# Fitting a nanobody to a strand and helix on a dehydratase

A binder at this site has a mixed chemical problem to solve. Greasy side chains along a β-strand lie close to acidic ones on a helix, with a loop at the start of the chain nearby. Hydrocarbon is best buried, while a carboxylate is costly to bury unless something replaces the water around it.

The target is hydroxymyristoyl-ACP dehydratase from Xanthocytophaga, and the binder is a nanobody. Every structure and every change in binding described here comes from computation, with nothing measured.

Target sequence: MLINNLYTILQFEHQEKIEVSAQINVSHPIFKGHFPSMPILPGVCMVQLVKELIEEVHPHQTLLTHAGNIKFLSVINPEINDKVKVTIEIRNSDTNTITFTSSISQDQTIVFKFTGQLQNI

Starting nanobody: QVQLQESGGGSVQAGGSLKLSCAASGRTFSSHTVGWFRQAPGQDREFVATINHDGSTYYADSVKGRFTISRDNAKNTGYLQMNSLKPEDTAVYYCAATLVTDATTVGQYHYWGQGTQVTVSS

Predicted starting complex, target first:
């Protein structure tokens, strides 16, 4: 799990949407390899972060079975800005399947969009 | 359902000790902060102690040195050891949990127990 390792939660709200403020750990070892001269949050970590936040409100282990649209609109360099806001909308929740849309923003600018499907294991 | 259940409350004389437990079910809380709050009659719920996922702790000034918060992630349970109890410690004690680190306010907590009564007689 990346929570409390690569990122920590500053605020967590779930009314209609999951809305989370988090701080990226700029000192995490992953940034030595990605990349040595400039830390950039890997896209796979953003995908995993969204999945972990969905699993907080949906308390089952899940598998990402479909990643329909993933858009990397800007890089996240945690040395420049280590704060992110995550918004997740559960669009449909059937017996074993969760369909969702999500975005990550910094300073009100959306840097990542991710629509997908999780299935209970 | 995710549930927190307090136990270990009761009546003691001043100077006595009690140990509260907070048993969690329906999910694991190893990544969560666990907190204890208390509410005396006619008062707002007040912060007592919190323990983060990494074991670091915070205490209200009124309980420092007398209360010890701990957790056992293998048992999915939090604890509050209360020593040198005073009549002013009389309250309903609530355990709570959140993903927010260093959480010391009621609004930061999303999971709450039903409460257990602690009564300290003079």
């Amino acid at each position: 799990m990346l929570i409390n390792n690569l990122y920590t939660i500053l605020q967590f709200e779930h009314q209609e949407k999951i809305e989370v403020s988090a701080q990226i750990n700029v000192s995490h070892p992953i940034f030595k390899g990605h990349f040595p001269s400039m830390p950039i949050l890997p896209g796979v970590c953003m995908v995993q972060l969204v999945k972990e936040l969905i699993e907080e409100v949906h308390p089952h282990q899940t598998l990402l079975t479909h990643a329909g649209n993933i858009k990397f609109l800007s890089v996240i360099n945690p040395e420049i800005n280590d704060k992110v806001k995550v918004t997740i909308e559960i669009r449909n929740s059937d017996t074993n399947t969760i369909t969702f849309t999500s975005s990550i923003s910094q300073d009100q600018t959306i840097v990542f969009k991710f629509t997908g499907q999780l299935q209970n294991i | 359902q995710v549930q927190l259940q307090e136990s270990g409350g009761g009546s003691v004389q001043a100077g006595g000790s009690l140990k509260l437990s907070c048993a969690a079910s329906g999910r694991t809380f190893s990544s969560h902060t666990v907190g204890w709050f208390r509410q005396a009659p006619g008062q707002d719920r007040e912060f007592v102690a919190t323990i983060n996922h990494d074991g670091s702790t915070y205490y209200a000034d009124s309980v420092k040195g007398r209360f010890t918060i701990s957790r056992d992630n293998a048992k999915n349970t939090g604890y509050l050891q209360m020593n040198s109890l005073k009549p002013e410690d009389t309250a309903v004690y609530y355990c709570a949990a959140t993903l927010v680190t260093d959480a010391t306010t009621v609004g930061q907590y999303h999971y709450w127990g039903q409460g257990t009564q602690v009564t300290v007689s003079s």

Residues are numbered sequentially along each chain, without an antibody numbering scheme. Mutations are always in the nanobody, and each mutant is built on and compared with the baseline, the best design up to that point.

## CDR3 and the target's nonpolar patch

The first mutant combines S31->P and L99->N. In CDR1, S31 makes a backbone hydrogen bond to the target's N4, while L99 in CDR3 rests against the target's I3, I9, F12 and E56. When you put both into the binder, predicted affinity falls steeply, and no reliable binding pose emerges. Either could be responsible: proline restricts the backbone, and asparagine brings a polar amide to a mostly oily patch.

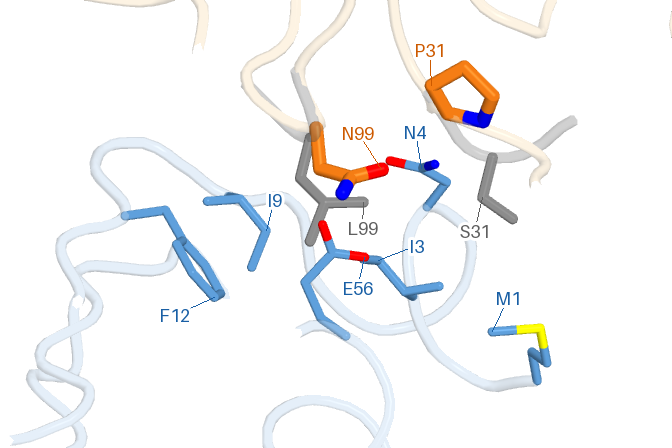
L99->N and S31->P laid onto the earlier pose near the target's I3, N4, I9 and F12, with old side chains gray, new ones orange and target residues blue. Each close-up shows one of several predicted models, with close polar atoms joined by dashes; a bond that most other predictions lack is treated as absent in the text.

Next come V100->I and H110->K, both in CDR3. V100 touches the target's L10 and Q11, and H110 lies against its F12 and hydrogen-bonds to that residue's backbone. The variant is predicted to perform far worse than the baseline, and its placement is uncertain. Lysine may be a poor substitute for a flat ring, or isoleucine may crowd the strand.

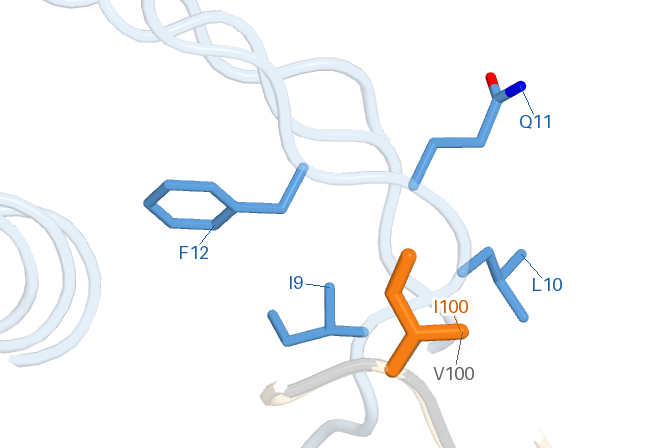
V100->I laid onto the earlier pose, beside the target's L10, Q11 and F12.

L99->I alone rearranges the side chain that meets the target's I3, I9, F12 and E56. The binder bearing it is expected to stick far better than the baseline, and it becomes the new baseline. Its partners are unchanged, so the contacts do not explain the gain. Isoleucine branches closer to the backbone, which may fit the patch more closely or steady the loop.

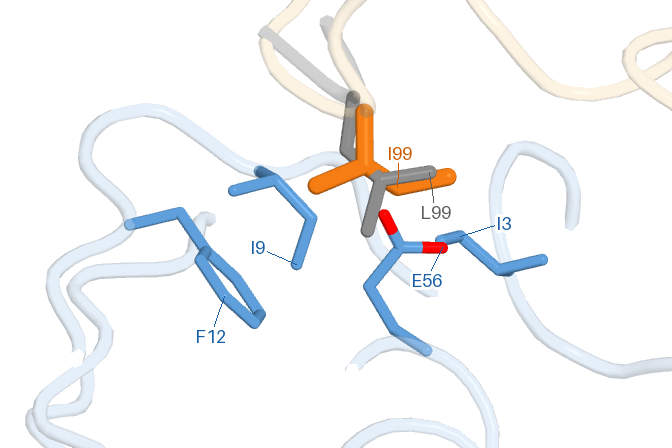
L99->I among the target's I3, I9, F12 and E56.

## The loops facing N4 and the strand

S31->K puts a long, positive side chain on the residue whose backbone bonds to the target's N4. Predicted affinity holds about level, so the baseline keeps serine. Lysine retains the bond and adds contact with the target's M1, apparently too little to matter.

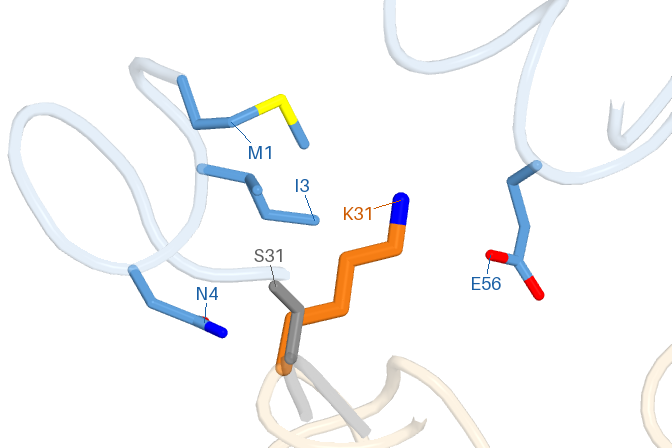
S31->K near the target's M1, I3, N4 and E56.

I99->P and V100->D alter neighbors in CDR3: I99 covers the nonpolar patch, and V100 now leans on the target's Q11 and F12. This variant performs far worse than the baseline in the prediction, with no trustworthy pose. Proline could distort the loop, and aspartate would place a charge beside an aromatic ring.

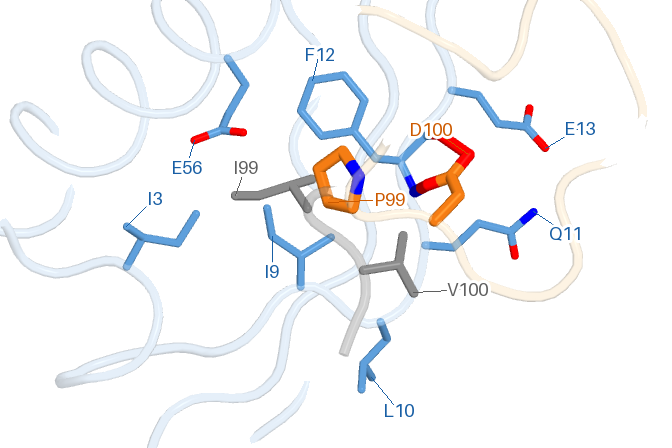
I99->P and V100->D with the target's I3, I9, Q11, F12 and E56.

In CDR2, H53->Y swaps the ring that rests on the target's N4. The binder is predicted to stick about as well as the baseline, and the mutation is set aside. Tyrosine meets the same residue, suggesting that either ring serves here.

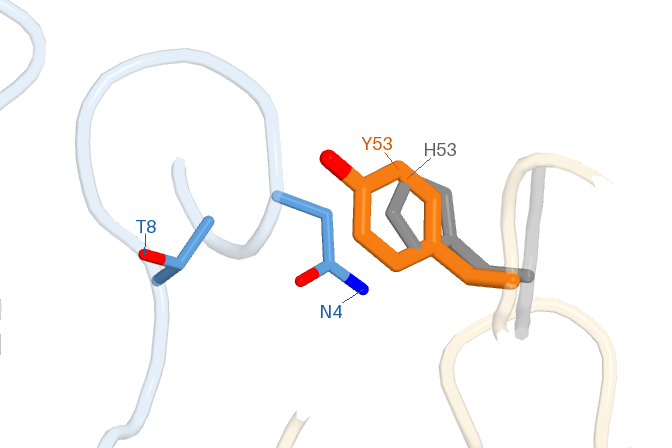
H53->Y beside the target's N4 and T8.

## Around E56 and F12

H32->E replaces a CDR1 histidine that touches and hydrogen-bonds to the target's E56. With glutamate there, computed affinity drops sharply and the complex has no dependable arrangement. The likely cause is that a hydrogen-bond partner for E56 has become a like charge that repels it.

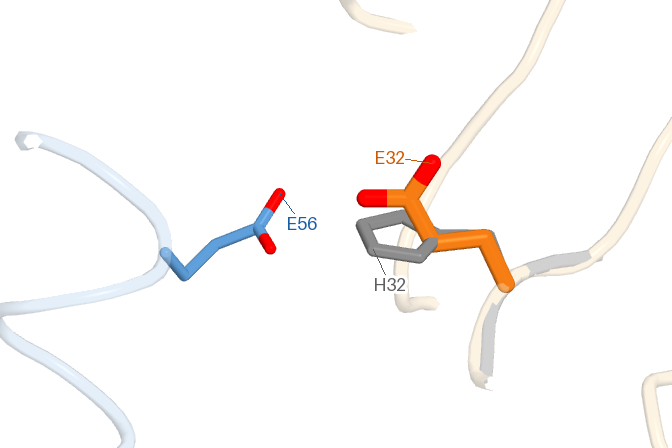
H32->E laid onto the earlier pose, next to the target's E56.

I99->M and H110->Y change residues that both contact the target's F12, with H110 also bonding to its backbone. The variant is modelled as far worse than the baseline and cannot be placed with confidence. Flexible methionine may fill the patch less well, or the larger tyrosine may disrupt the backbone bond.

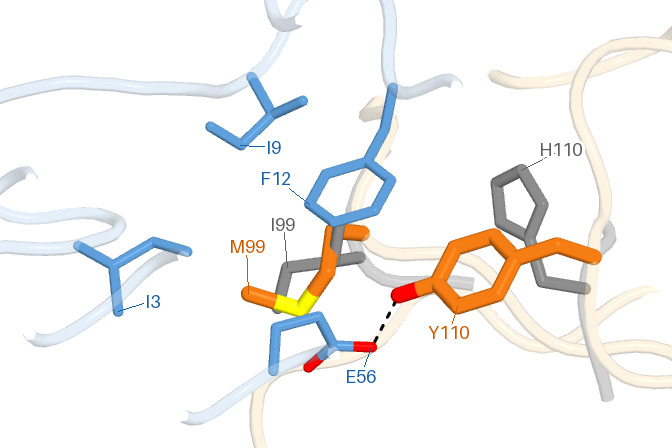
I99->M and H110->Y with the target's I3, I9, F12 and E56.

I99->V shortens the side chain on the nonpolar patch, and Y111->W replaces a CDR3 tyrosine that hydrogen-bonds to both the side chain and backbone of the target's E56. This binder is expected to stick far worse than the baseline, and no convincing pose appears. Valine may leave a gap, while tryptophan adds bulk and lacks the hydroxyl.

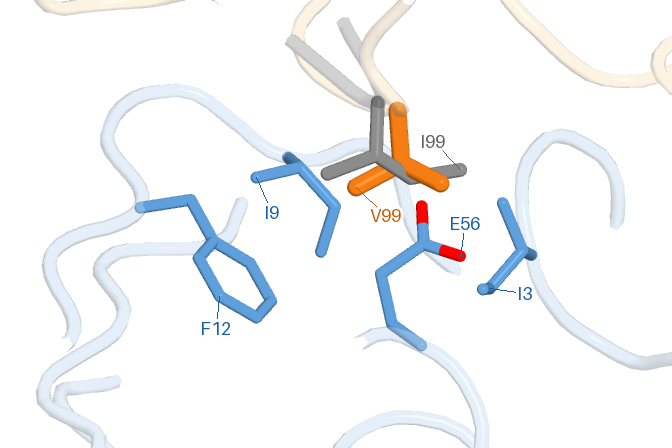
I99->V among the target's I3, I9, F12 and E56.

Y111->N changes that same partner of the target's E56 on its own. When you put it into the binder, predicted affinity falls a long way. Asparagine only grazes E56, and the interface shifts. The binder's R27 trades a bond to the target's E56 backbone for one to E55 and leaves P59, its Q1 picks up the target's V57 and H58, and its H110 loses the bond to F12. Polarity alone seems insufficient without tyrosine's reach.

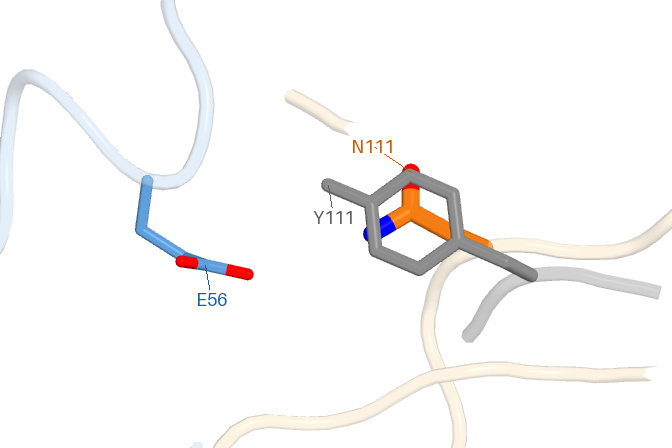
Y111->N next to the target's E56.

I99->Q and H110->I return to the residue on the nonpolar patch and the histidine bonded to the target's F12. The variant is predicted to perform far worse than the baseline, with its position on the target unresolved. Glutamine would bury an amide against hydrocarbon, and isoleucine's side chain cannot hydrogen-bond, so either may contribute.

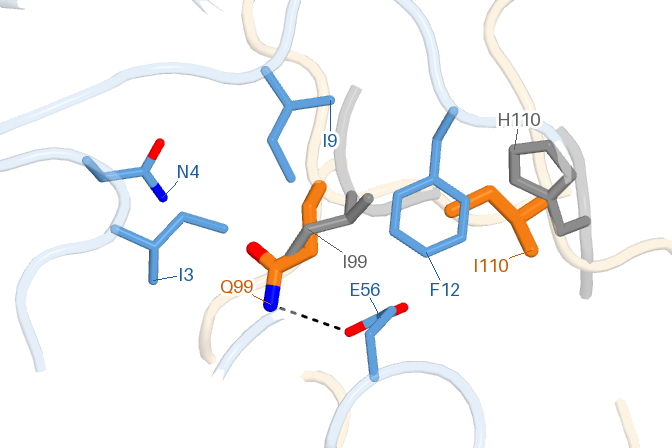
I99->Q and H110->I with the target's I3, I9, F12 and E56.

## Along the strand

H53->Y, at the contact with the target's N4, is now paired with V100->P, at the contact with its Q11 and F12. Modelled binding is far weaker than the baseline's, and no credible pose is found. Since H53->Y alone is neutral, proline is the likelier cause, perhaps bending CDR3 away from the strand.

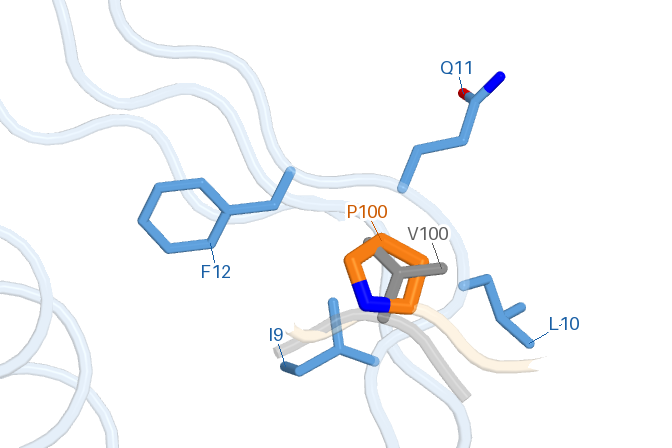
V100->P beside the target's I9, L10, Q11 and F12.

Another mutant joins H53->Y, again facing the target's N4, with T101->V. T101 in CDR3 makes a backbone-to-backbone hydrogen bond with the target's I9. Predicted affinity rises, and both mutations enter the baseline. Y53 stays on N4, while V101 keeps the backbone bond and adds contact with the target's T8. Given tyrosine's neutral result alone, the gain probably comes from exchanging threonine's hydroxyl for a methyl that lies comfortably against the strand.

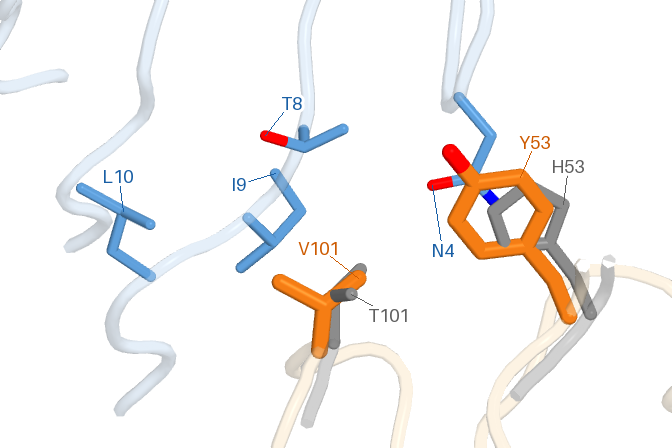
T101->V and H53->Y with the target's N4, T8, I9 and L10.

## CDR1, CDR2 and the edges of the site

S31->R changes the residue bonded to the target's N4, and I99->L restores leucine on the nonpolar patch. The variant performs worse than the baseline in the prediction. Arginine keeps the backbone bond, touches the target's M1 and forms a salt bridge with its E56, while leucine has the same partners as isoleucine. The earlier comparison at 99 suggests that leucine costs more than any benefit from arginine.

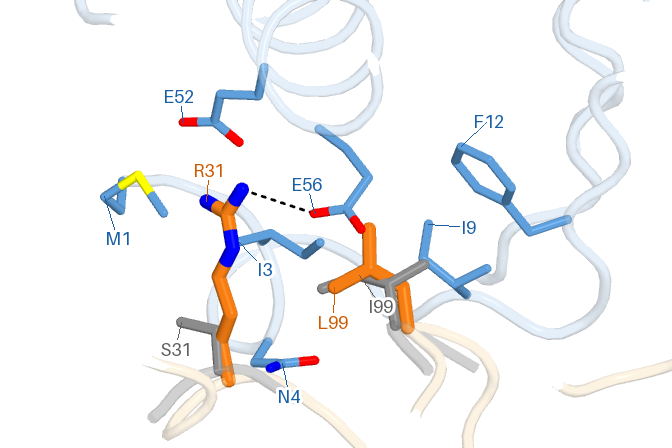
I99->L and S31->R with the target's M1, I3, N4, I9, F12 and E56.

G26->L alters a CDR1 residue with no lasting target contact, and S31->K again changes the one bonded to the target's N4. The binder bearing both is expected to stick better than the baseline, and it takes over that role. L26 makes no lasting contact either. K31 keeps its backbone bond, lies against the target's M1 and I3, and forms a salt bridge with E56.

The binder's R27 gives up its bonds to E56 and meets the target's H60, while its T28 and Y53 gain contact with the target's M1 and T8, respectively. Lysine alone was neutral on an earlier baseline, so L26 may help by reshaping CDR1, but the credit cannot be divided.

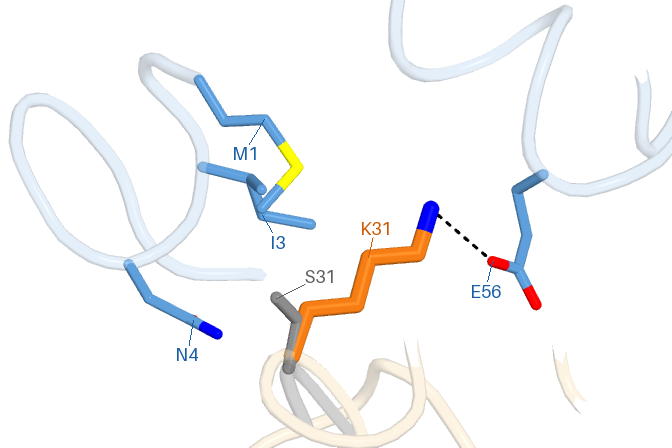
S31->K with the target's M1, I3, N4 and E56.

Y53->D and V101->N replace residues that both touch the target's T8, with Y53 also on its N4 and V101 bonded to its I9. When you put these into the binder, computed affinity falls heavily. D53 gains a hydrogen bond to N4 and N101 keeps the backbone bond, but neither holds onto T8, and the binder's K31 loses its salt bridge. The new bond apparently cannot make up for those losses.

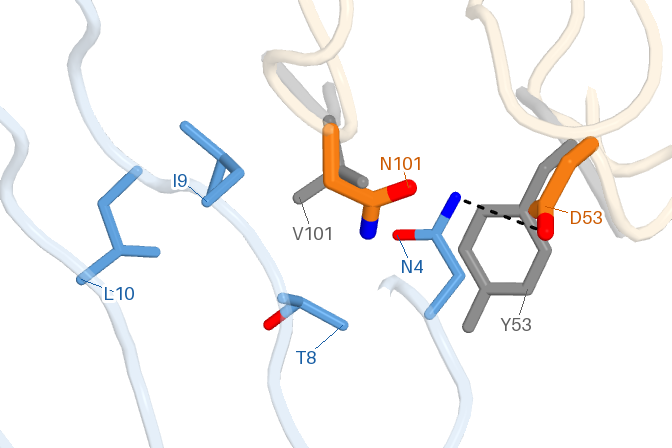
V101->N and Y53->D with the target's N4, T8, I9 and L10.

Y53->T shrinks the side chain on the target's N4 and T8, and I99->N puts an amide on the nonpolar patch. The variant is predicted to perform far worse than the baseline, without a well-defined pose. This echoes the earlier mutant carrying N99, though losing the ring at 53 may also matter.

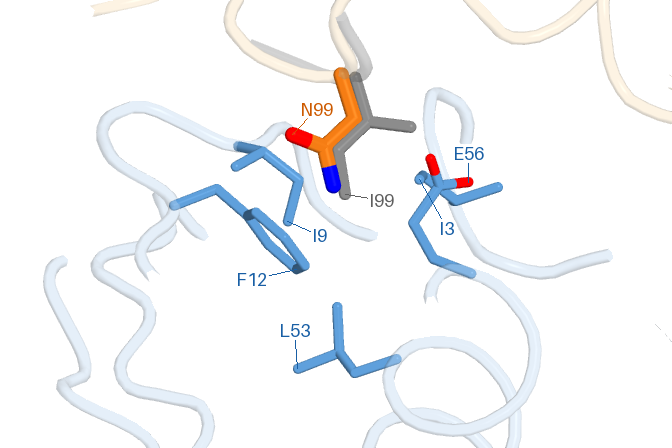
I99->N laid onto the earlier pose, among the target's I3, I9, F12, L53 and E56.

T28->W enlarges a CDR1 residue touching the target's M1, and H32->N replaces a hydrogen-bond partner of its E56. This binder is modelled as sticking far worse than the baseline. W28 still meets M1, but N32 has no stable contact. The binder's Y111 also loses its bond to the E56 side chain, and its R27 leaves the target's P59 and H60. Asparagine may be too short, or tryptophan may displace the loop.

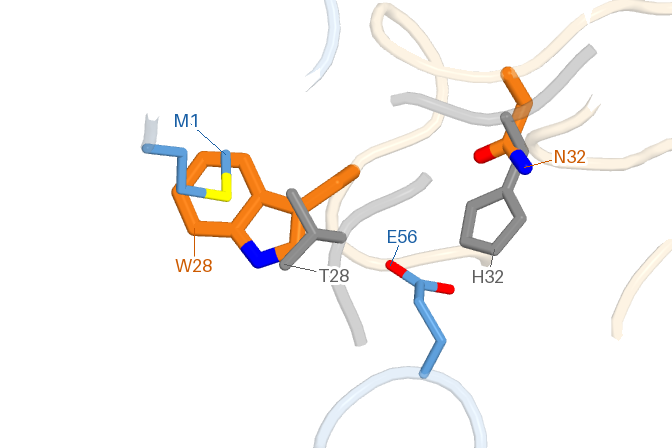
T28->W and H32->N with the target's M1 and E56.

## What this target wants

The best design carries G26->L, S31->K, H53->Y, L99->I and T101->V. It is predicted to bind far better than the starting nanobody, with a confidently modelled interface.

Best design: QVQLQESGGGSVQAGGSLKLSCAASLRTFSKHTVGWFRQAPGQDREFVATINYDGSTYYADSVKGRFTISRDNAKNTGYLQMNSLKPEDTAVYYCAATIVVDATTVGQYHYWGQGTQVTVSS

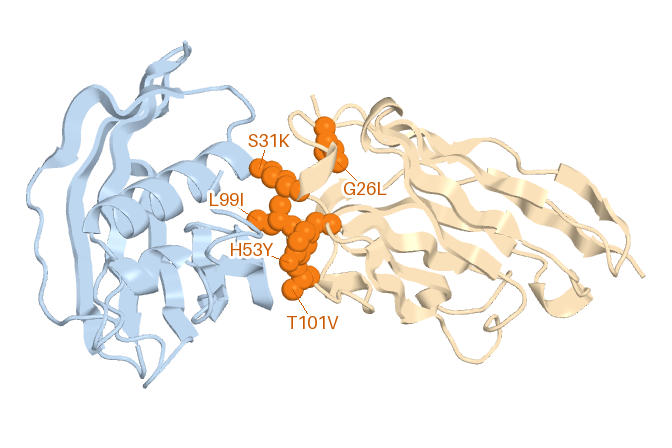
The whole complex, with the target pale blue, the binder pale orange and side chains that differ from the start as orange spheres.

The predictions favor branched, nonpolar side chains along CDR3. Isoleucine at 99 covers the target's I3, I9 and F12, and its advantage over leucine is the clearest gain. V100 lies along the target's L10 to F12, and V101 covers T8 while bonding to the backbone of I9.

Around the target's E56, they favor hydrogen-bond donors with enough reach: the binder's H32, Y111 and H110, the last also resting on F12. K31 adds a salt bridge there, though it helps only in a design that also has L26. At the edges, a ring at 53 suits the target's N4, and R27 pairs with its E55.

The predictions argue most directly against an acid at 32 and a short replacement for Y111. Prolines at 31, 99 or 100 and polar replacements at 99 to 101 also look unfavorable, although those appear only in paired mutants.